Target, a CheW-like domain-containing protein from Cytophagales: MRTQMPCLLFSLNKELFGIDVENVLRVINLEKLMKVPKSPDFIAGALSLEGNVIPVVDLGKKIELGATTIDKRTKVIILQVHHEDDSIDVGVLIDEVLDVVTINESKVLPPVLDKMGFNTQTLDGMYKIEEDFYMILNATKVFEKELATLV

Starting binder: MLRVRVINIAPVEEDGYTRYYAFAEDEDGDILMFDIYVPDDGSEPKLYLRQPDGDEEVDFDFELEFR

Predicted starting complex, target first:
């Protein structure tokens, strides 16, 4: 049973989030994205990373928090999301990387309100650091439908 | 030669070693992920850089700048 989780803390649309660092490949600055015709609304585009084409997701749209505000400071977290013996590489837009910390999984609390204005089913829960609460995203739950169609 | 500046590091204690998750900024401003395995018995630590096609073991002679 794992009680420690290394967690990347970030901001998106003025909300605070965390995600398991095991899913993080790297964080890059947003550059011009390639357009992806006829893609779902939450696909912002695609980028090339060392010869591989990676889809880039507007995370705010994907989790129903509202479209990501794109500006010169926008970052892309490159995630590797595992499903069974397979994995997908996907970029997600965020506003700012804040920190990397080790959290105690036993202190993750259930989401307080379903009326947070987005799909809380993508969360593992809430975690308090000092005076702030972070919404801990589960990458597999965020991309559950997409992972189910890979087979 | 890869030059990186460590931004933050998070330890996770494992059975027989401590695994450090290190975020380091490269010269282009991208944040790279390193995994550092430090055995409890004092044997040689190992350092890996995460890459799209698989983790790459790197030498400890890597120049790291903190803060």
């Amino acid at each position: 049973m794992r009680t420690q989780m290394p967690c990347l803390l970030f901001s998106l649309n003025k909300e605070l989030f965390g995600i398991d660092v095991e899913n993080v490949l790297r964080v890059i600055n947003l550059e011009k994205l390639m357009k992806v015709p006829k893609s779902p609304d939450f696909i912002a585009g695609a980028l090339s990373l060392e010869g591989n084409v990676i889809p880039v997701v507007d995370l705010g749209k994907k989790i129903e928090l509202g479209a990501t505000t794109i500006d010169k400071r926008t970052k892309v977290i490159i995630l590797q999301v595992h499903h069974e013996d397979d994995s997908i590489d996907v970029g997600v837009l965020i506003d700012e990387v804040l920190d990397v910390v080790t959290i105690n999984e036993s202190k993750v609390l259930p989401p307080v309100l379903d009326k947070m204005g987005f799909n809380t089913q993508t969360l593992d829960g809430m975690y308090k650091i000092e005076e702030d609460f972070y919404m801990i995203l589960n990458a597999t739950k965020v991309f559950e439908k997409e992972l189910a169609t890979l087979v | 030669m890869l030059r990186v500046r460590v931004i933050n590091i998070a330890p996770v204690e494992e059975d027989g070693y401590t695994r450090y998750y290190a975020f380091a900024e490269d010269e282009d401003g991208d944040i790279l992920m390193f995994d550092i395995y430090v055995p409890d018995d004092g044997s040689e630590p190992k350092l890996y850089l995460r890459q799209p096609d698989g983790d790459e073991e790197v030498d400890f002679d890597f120049e790291l700048e903190f803060r």

All structures and binding changes here are computed rather than measured.

## Round 1

Binder Glu13 and Ile31 hydrogen-bond through their backbones to target Gln4 and Val27, and Asp30 touches target Ile28. What do Glu13→Ser, Asp30→Pro and Ile31→Met do to binding?

Result: They impair predicted binding. Both bonds survive and Met31 reaches target Val97, but Pro30 only grazes target Ile28. Proline may suit this strand poorly.

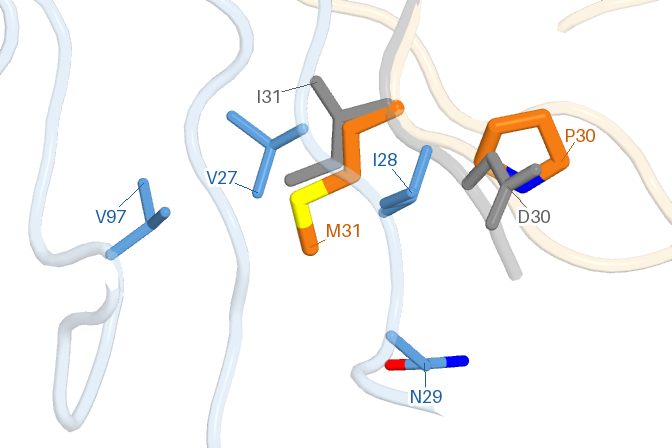
Ile31→Met and Asp30→Pro by target Val27, Ile28 and Val97, with old side chains gray, new ones orange and target residues blue. The close-ups each come from a single predicted structure, whose polar contacts are dashed; the discussion ignores those that don't recur across predictions.

## Round 2

Binder Arg50 hydrogen-bonds to the backbone of target Val21 and Val24, while loop residue Pro52 rests on target Leu25, Leu49 and Glu50. Do Arg50→Gln and Pro52→Leu weaken or strengthen association?

Result: They weaken the modelled association, and no reliable pose emerges. This parent sequence may depend on arginine's bonds, though neither mutation is isolated.

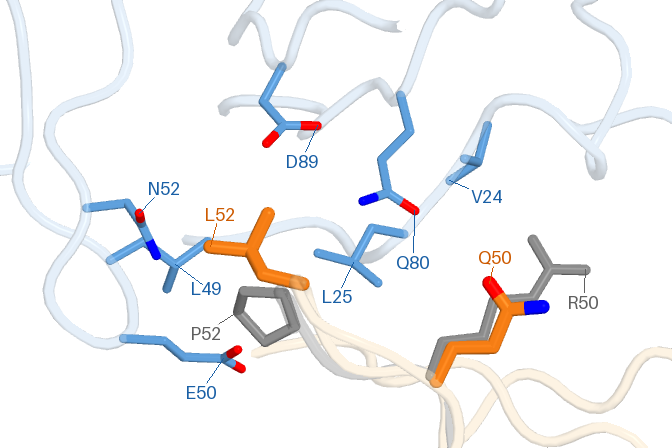
Pro52→Leu and Arg50→Gln near target Val24, Leu25 and Leu49.

## Round 3

Binder Asp28, in a loop, grazes target Asn29. After Asp28→Thr, together with Arg50→Met and Pro52→Met, does binding go down?

Result: Yes, predicted binding falls. The binder's placement is too uncertain for contacts to explain why.

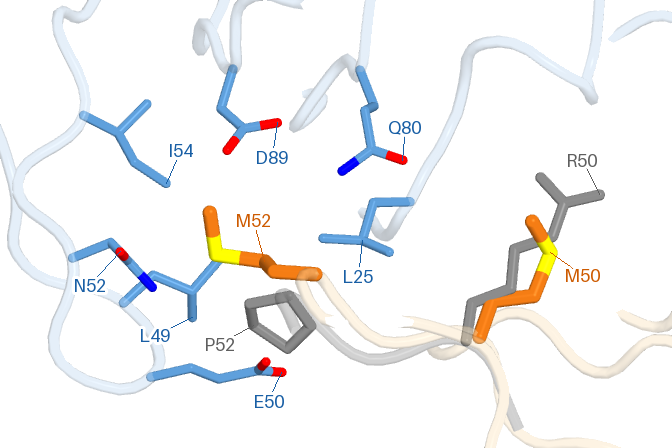
Pro52→Met and Arg50→Met near target Leu25, Leu49 and Glu50.

## Round 4

Binder Ala10 meets target Val100 and Val101, Glu13 bonds to target Gln4, and Phe23 covers target Leu8, Val21 and Val100. What affinity change is expected from Ala10→Gly, Glu13→Lys and Phe23→Met?

Result: Essentially none is predicted, and the parent sequence stays. Gly10 and Lys13 disengage, and Met23 keeps only target Val100. New contacts from binder Ile7, Ile9 and Asp28 may compensate.

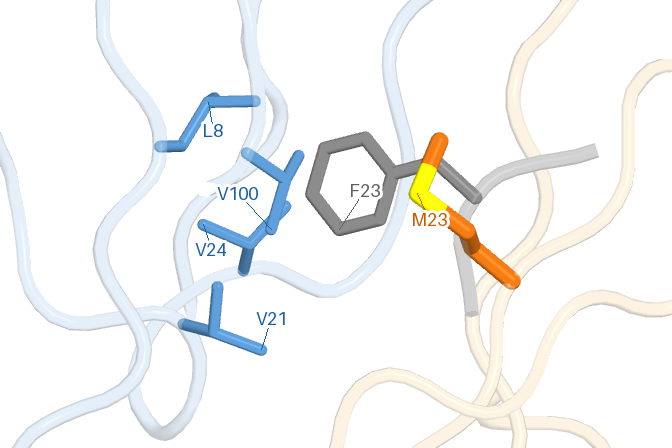
Phe23→Met among target Leu8, Val21, Val24 and Val100.

## Round 5

Binder Val12 and Tyr21 both touch target Pro6, Tyr21 hydrogen-bonds to target Glu22, and Arg50 holds the target backbone. How do Val12→Ala, Tyr21→Leu and Arg50→Ile affect binding?

Result: They greatly impair predicted binding, leaving no dependable pose. Removing packing and hydrogen bonds together probably costs too much.

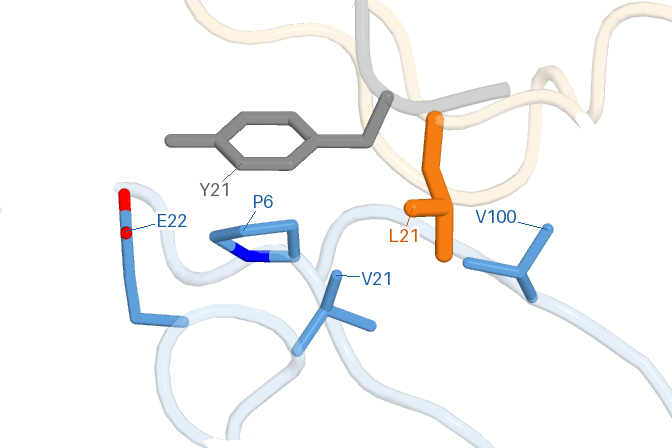
Tyr21→Leu, overlaid on the parent's pose, by target Pro6, Val21 and Glu22.

## Round 6

Binder Glu13, Asp30 and Ile31 contact target Gln4, Ile28 and Val27, respectively. Do Glu13→Arg, Asp30→Ser and Ile31→Lys weaken or strengthen association?

Result: They weaken the computed association. The pose is uncertain, but charged lysine may be a poor neighbour for nonpolar target Val27.

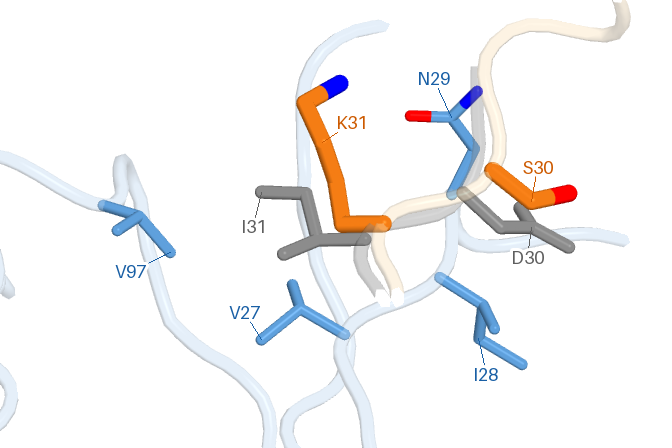
Ile31→Lys and Asp30→Ser by target Val27, Ile28 and Val97.

## Round 7

Binder Leu32 leans on target Arg26, Gln51 hydrogen-bonds to it, and Asp28 grazes target Asn29. Does binding drop after Asp28→Arg, Leu32→Val and Gln51→Glu?

Result: Yes, it is predicted to drop. Arg28 and Val32 keep the old contacts. Glu51 forms a salt bridge with target Arg26 but lies near target Glu50, whose like charge may offset the gain.

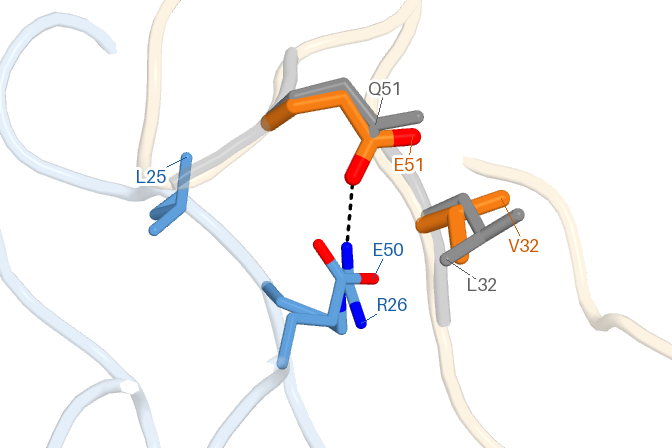
Gln51→Glu and Leu32→Val by target Arg26 and Glu50.

## Round 8

Binder Ile9 brushes target Val100, while Tyr21 and Arg50 hydrogen-bond to the target's Val21–Val24 stretch. What affinity change is expected from Ile9→Gln, Tyr21→Phe and Arg50→Tyr?

Result: A large predicted decrease, with no trustworthy pose. Losing both Tyr21's hydroxyl and arginine's donor groups may loosen this patch.

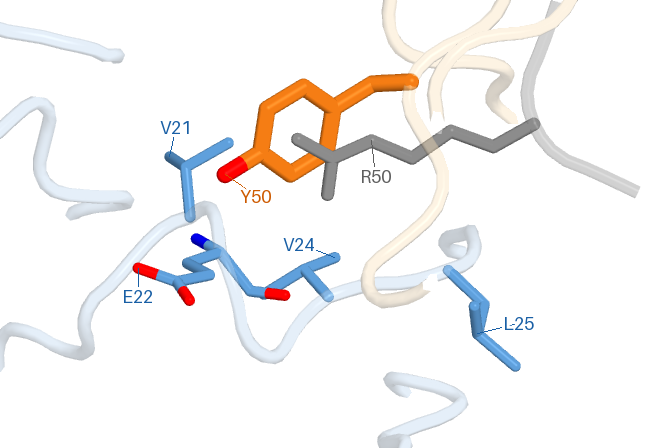
Arg50→Tyr by target Val21, Glu22 and Val24.

## Round 9

Binder Ile9 brushes target Val100, Glu13's backbone bonds to target Gln4, and Gln51 bonds to target Arg26. What do Ile9→Val, Glu13→Arg and Gln51→Thr do to binding?

Result: They improve predicted binding, and this becomes the parent sequence. Val9 and Arg13 keep the old contacts, while Thr51 loses the hydrogen bond, so contacts do not explain the gain.

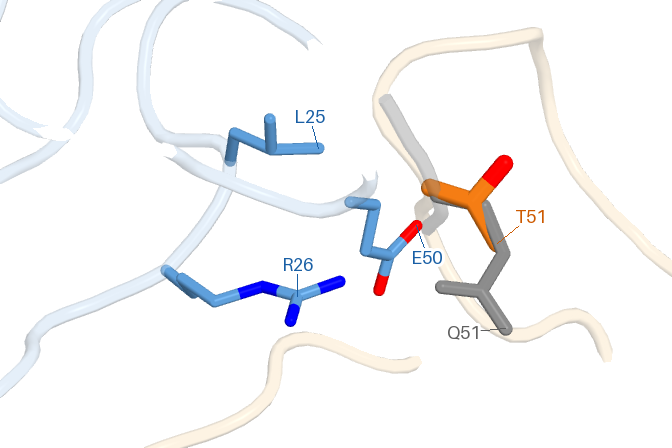
Gln51→Thr by target Leu25, Arg26 and Glu50.

## Round 10

Binder Asn8 hydrogen-bonds to target Asp99, and Arg50 still holds the target backbone. Do Asn8→Gly and Arg50→Gln weaken or strengthen association?

Result: They strengthen the modelled association and are carried forward. Those bonds vanish, as does Ile31's backbone bond to target Val27, but binder Val9 now pairs backbones with target Val100. The first strand may seat better.

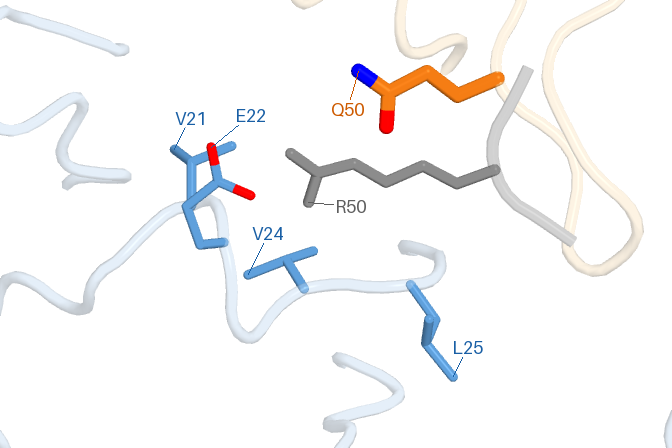
Arg50→Gln by target Val21, Val24 and Leu25.

## Round 11

Binder Ala10 nestles among target Pro6, Val100, Val101 and Thr102, and Pro52 touches target Arg26 and Glu50. After Ala10→Ile and Pro52→Asp, does binding go down?

Result: Yes, predicted binding falls sharply, without a reliable pose. Isoleucine may overfill alanine's niche, and aspartate may repel target Glu50.

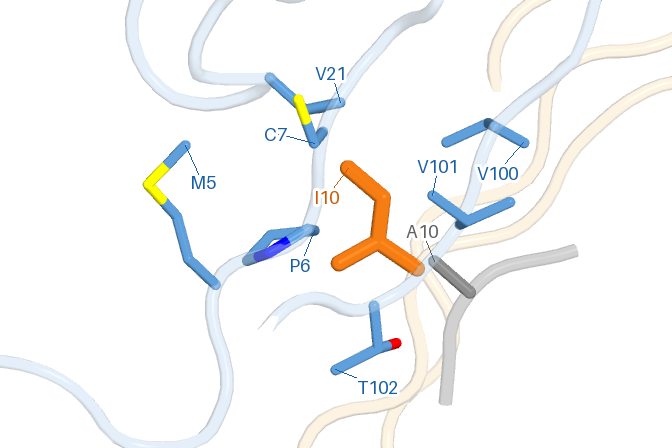
Ala10→Ile, overlaid on the parent's pose, by target Pro6, Val100 and Thr102.

## Round 12

Binder Pro11's backbone bonds to target Thr102, and Pro52 lies against target Arg26 and Glu50. What affinity change is expected from Pro11→Leu and Pro52→Lys?

Result: A predicted decrease, despite new salt bridges elsewhere. Leu11 retains the bond, but Lys52 only skims target Arg26 and Leu49, suggesting that lost loop packing matters.

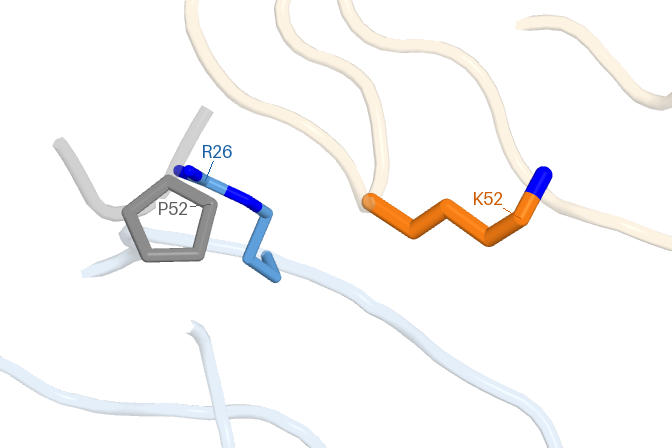
Pro52→Lys by target Arg26, with the old binder overlaid on the new pose.

## Round 13

Binder Gly8 grazes target Asp99, Val12 touches target Gln4 and Pro6, and Phe23 covers target Leu8, Val21 and Val100. How do Gly8→Ser, Val12→Glu and Phe23→Gln affect binding?

Result: They severely impair predicted binding, and the pose is unresolved. Polar side chains probably fit this largely hydrophobic surface badly.

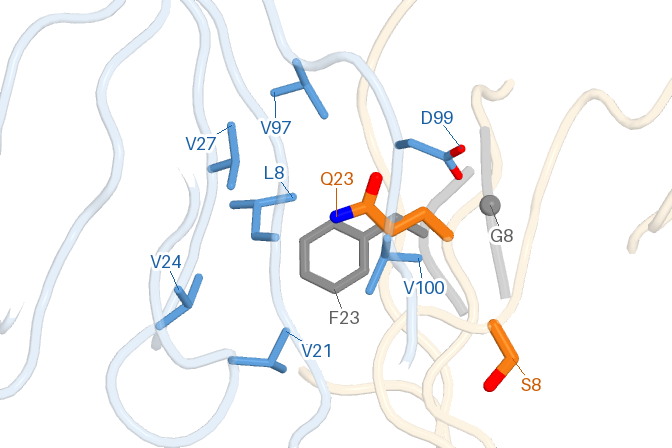
Phe23→Gln and Gly8→Ser, overlaid on the parent's pose, by target Leu8, Val21 and Val100.

## Round 14

Binder Met33 touches target Val24, Leu25 and Arg26, Pro52 touches target Arg26 and Glu50, and loop residue Asp15 has no lasting contact. Do Asp15→Pro, Met33→Lys and Pro52→Leu weaken or strengthen association?

Result: They strengthen the computed association, giving a new parent sequence. Lys33 hydrogen-bonds to the backbone of target Val21 and Val24, as Arg50 once did. Leu52 spreads over target Leu25, Leu49, Glu50, Asn52 and Ile54, while Pro15 stays unengaged. Both the restored bonds and the broader packing plausibly help.

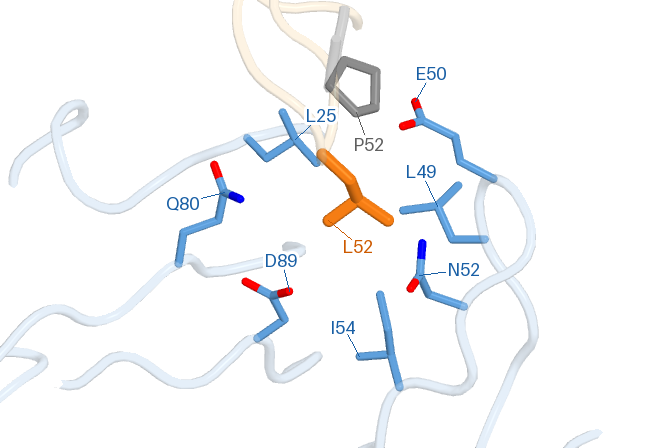
Pro52→Leu among target Leu25, Leu49, Asn52 and Ile54.

## Round 15

Binder strand residues Glu14 and Asp35 and loop residue Phe60 make no persistent target contact. Does binding drop after Glu14→Met, Asp35→Ile and Phe60→Asn?

Result: No, predicted binding rises, and the mutations are kept. The new residues make no persistent contact either, so the effect is probably indirect. Binder Phe23 regains target Leu8 and Gln50 meets target Leu25, while contacts with target Glu22 fade.

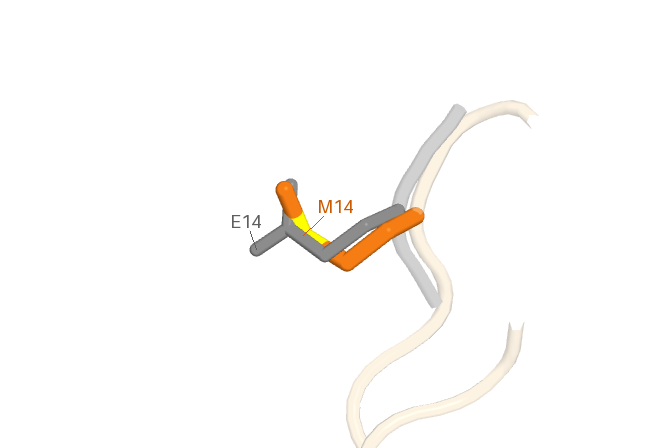
Glu14→Met, with no target residue close enough to draw.

## Round 16

Binder Val9 grazes target Val100, Tyr21 rests on target Pro6 and Val21, and Asp30 touches target Ile28 and bonds to target Asn29's backbone. What affinity change is expected from Val9→Ile, Tyr21→Trp and Asp30→Glu?

Result: A predicted decrease. Trp21 adds target Glu22, but Glu30 loses the hydrogen bond and binder Ala10 leaves target Pro6. The larger side chains may disturb a close fit.

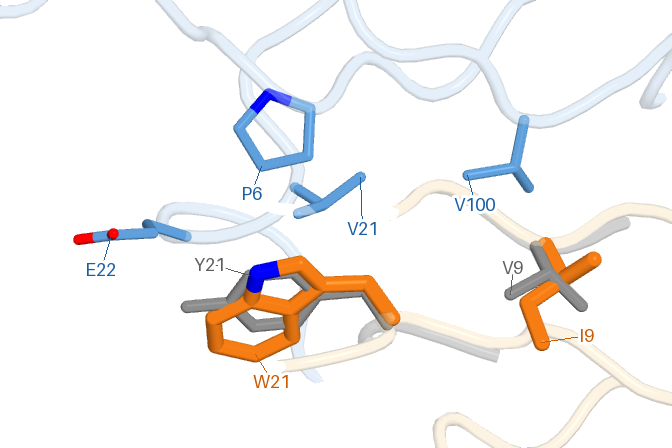
Tyr21→Trp and Val9→Ile by target Pro6, Glu22 and Val100.

## Round 17

Binder Val9 grazes target Val100, Arg13 bonds to target Gln4, and Leu52 covers target Leu25, Leu49, Glu50 and Asn52. What do the reversions Val9→Ile, Arg13→Glu and Leu52→Pro do to binding?

Result: They impair predicted binding. Glu13 keeps the backbone bond, but Pro52 retains only target Glu50, and Ala10 again leaves target Pro6. Reduced hydrophobic packing is a likely cause.

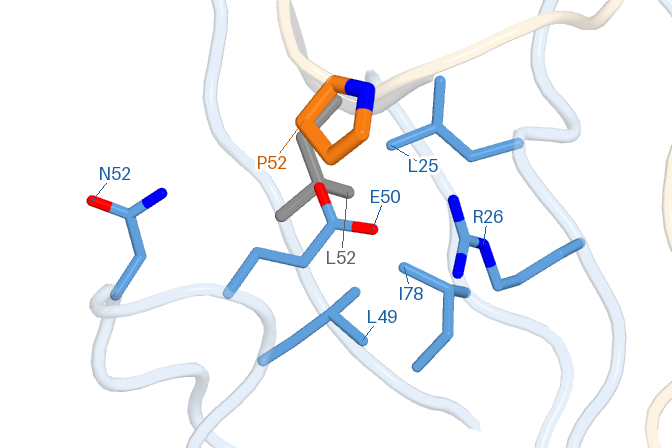
Leu52→Pro by target Leu25, Leu49 and Glu50.

## Round 18

Binder Ile7 skims target Asp99, Ala10 fills its niche beside target Pro6, and Lys33 holds the target backbone. Do Ile7→Pro, Ala10→Phe and Lys33→Gly weaken or strengthen association?

Result: They greatly weaken the modelled association, leaving no credible pose. Proline may distort the strand and phenylalanine may crowd the niche, while glycine cannot supply lysine's bonds.

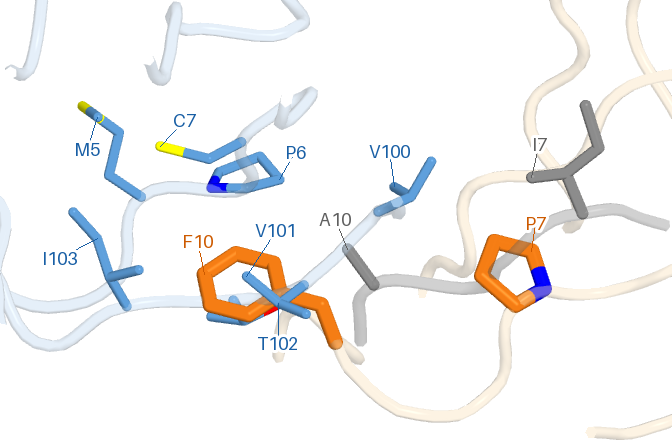
Ala10→Phe and Ile7→Pro, overlaid on the parent's pose, by target Pro6, Val100 and Thr102.

## What this target wants

The best design comes from round 15 and is predicted to bind far better than the start: MLRVRVIGVAPVRMPGYTRYYAFAEDEDGDILKFIIYVPDDGSEPKLYLQTLDGDEEVDNDFELEFR

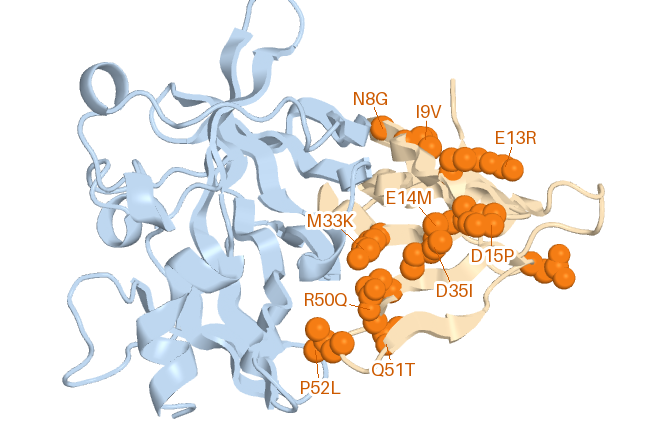
The final complex, with the target pale blue, the binder pale orange and side chains that differ from the start as orange spheres.

The predictions favor a snug hydrophobic face against target Pro6, Leu8, Val21 and Val100, made of the binder's small Ala10, nonpolar Val12 and aromatic Tyr21 and Phe23. Backbone hydrogen bonds from binder positions 11, 13 and 31 secure the strands, with Ile31 also covering target Val27 and the short Asp30 bonding to target Asn29's backbone.

They also favor a long hydrogen-bond donor, Lys33, reaching the backbone of target Val21 and Val24, and a hydrophobic Leu52 over target Leu25 and Leu49. Context matters: Arg50→Gln and Pro52→Leu together lower the starting binder's predicted affinity, yet both belong to the best design.

Because mutations always come in groups, each preference is an inference. With that caveat, the predictions argue against bulk at binder position 10, polar replacements at 12 and 23, replacing Tyr21, charge at 52, and proline at strand positions 7 and 30.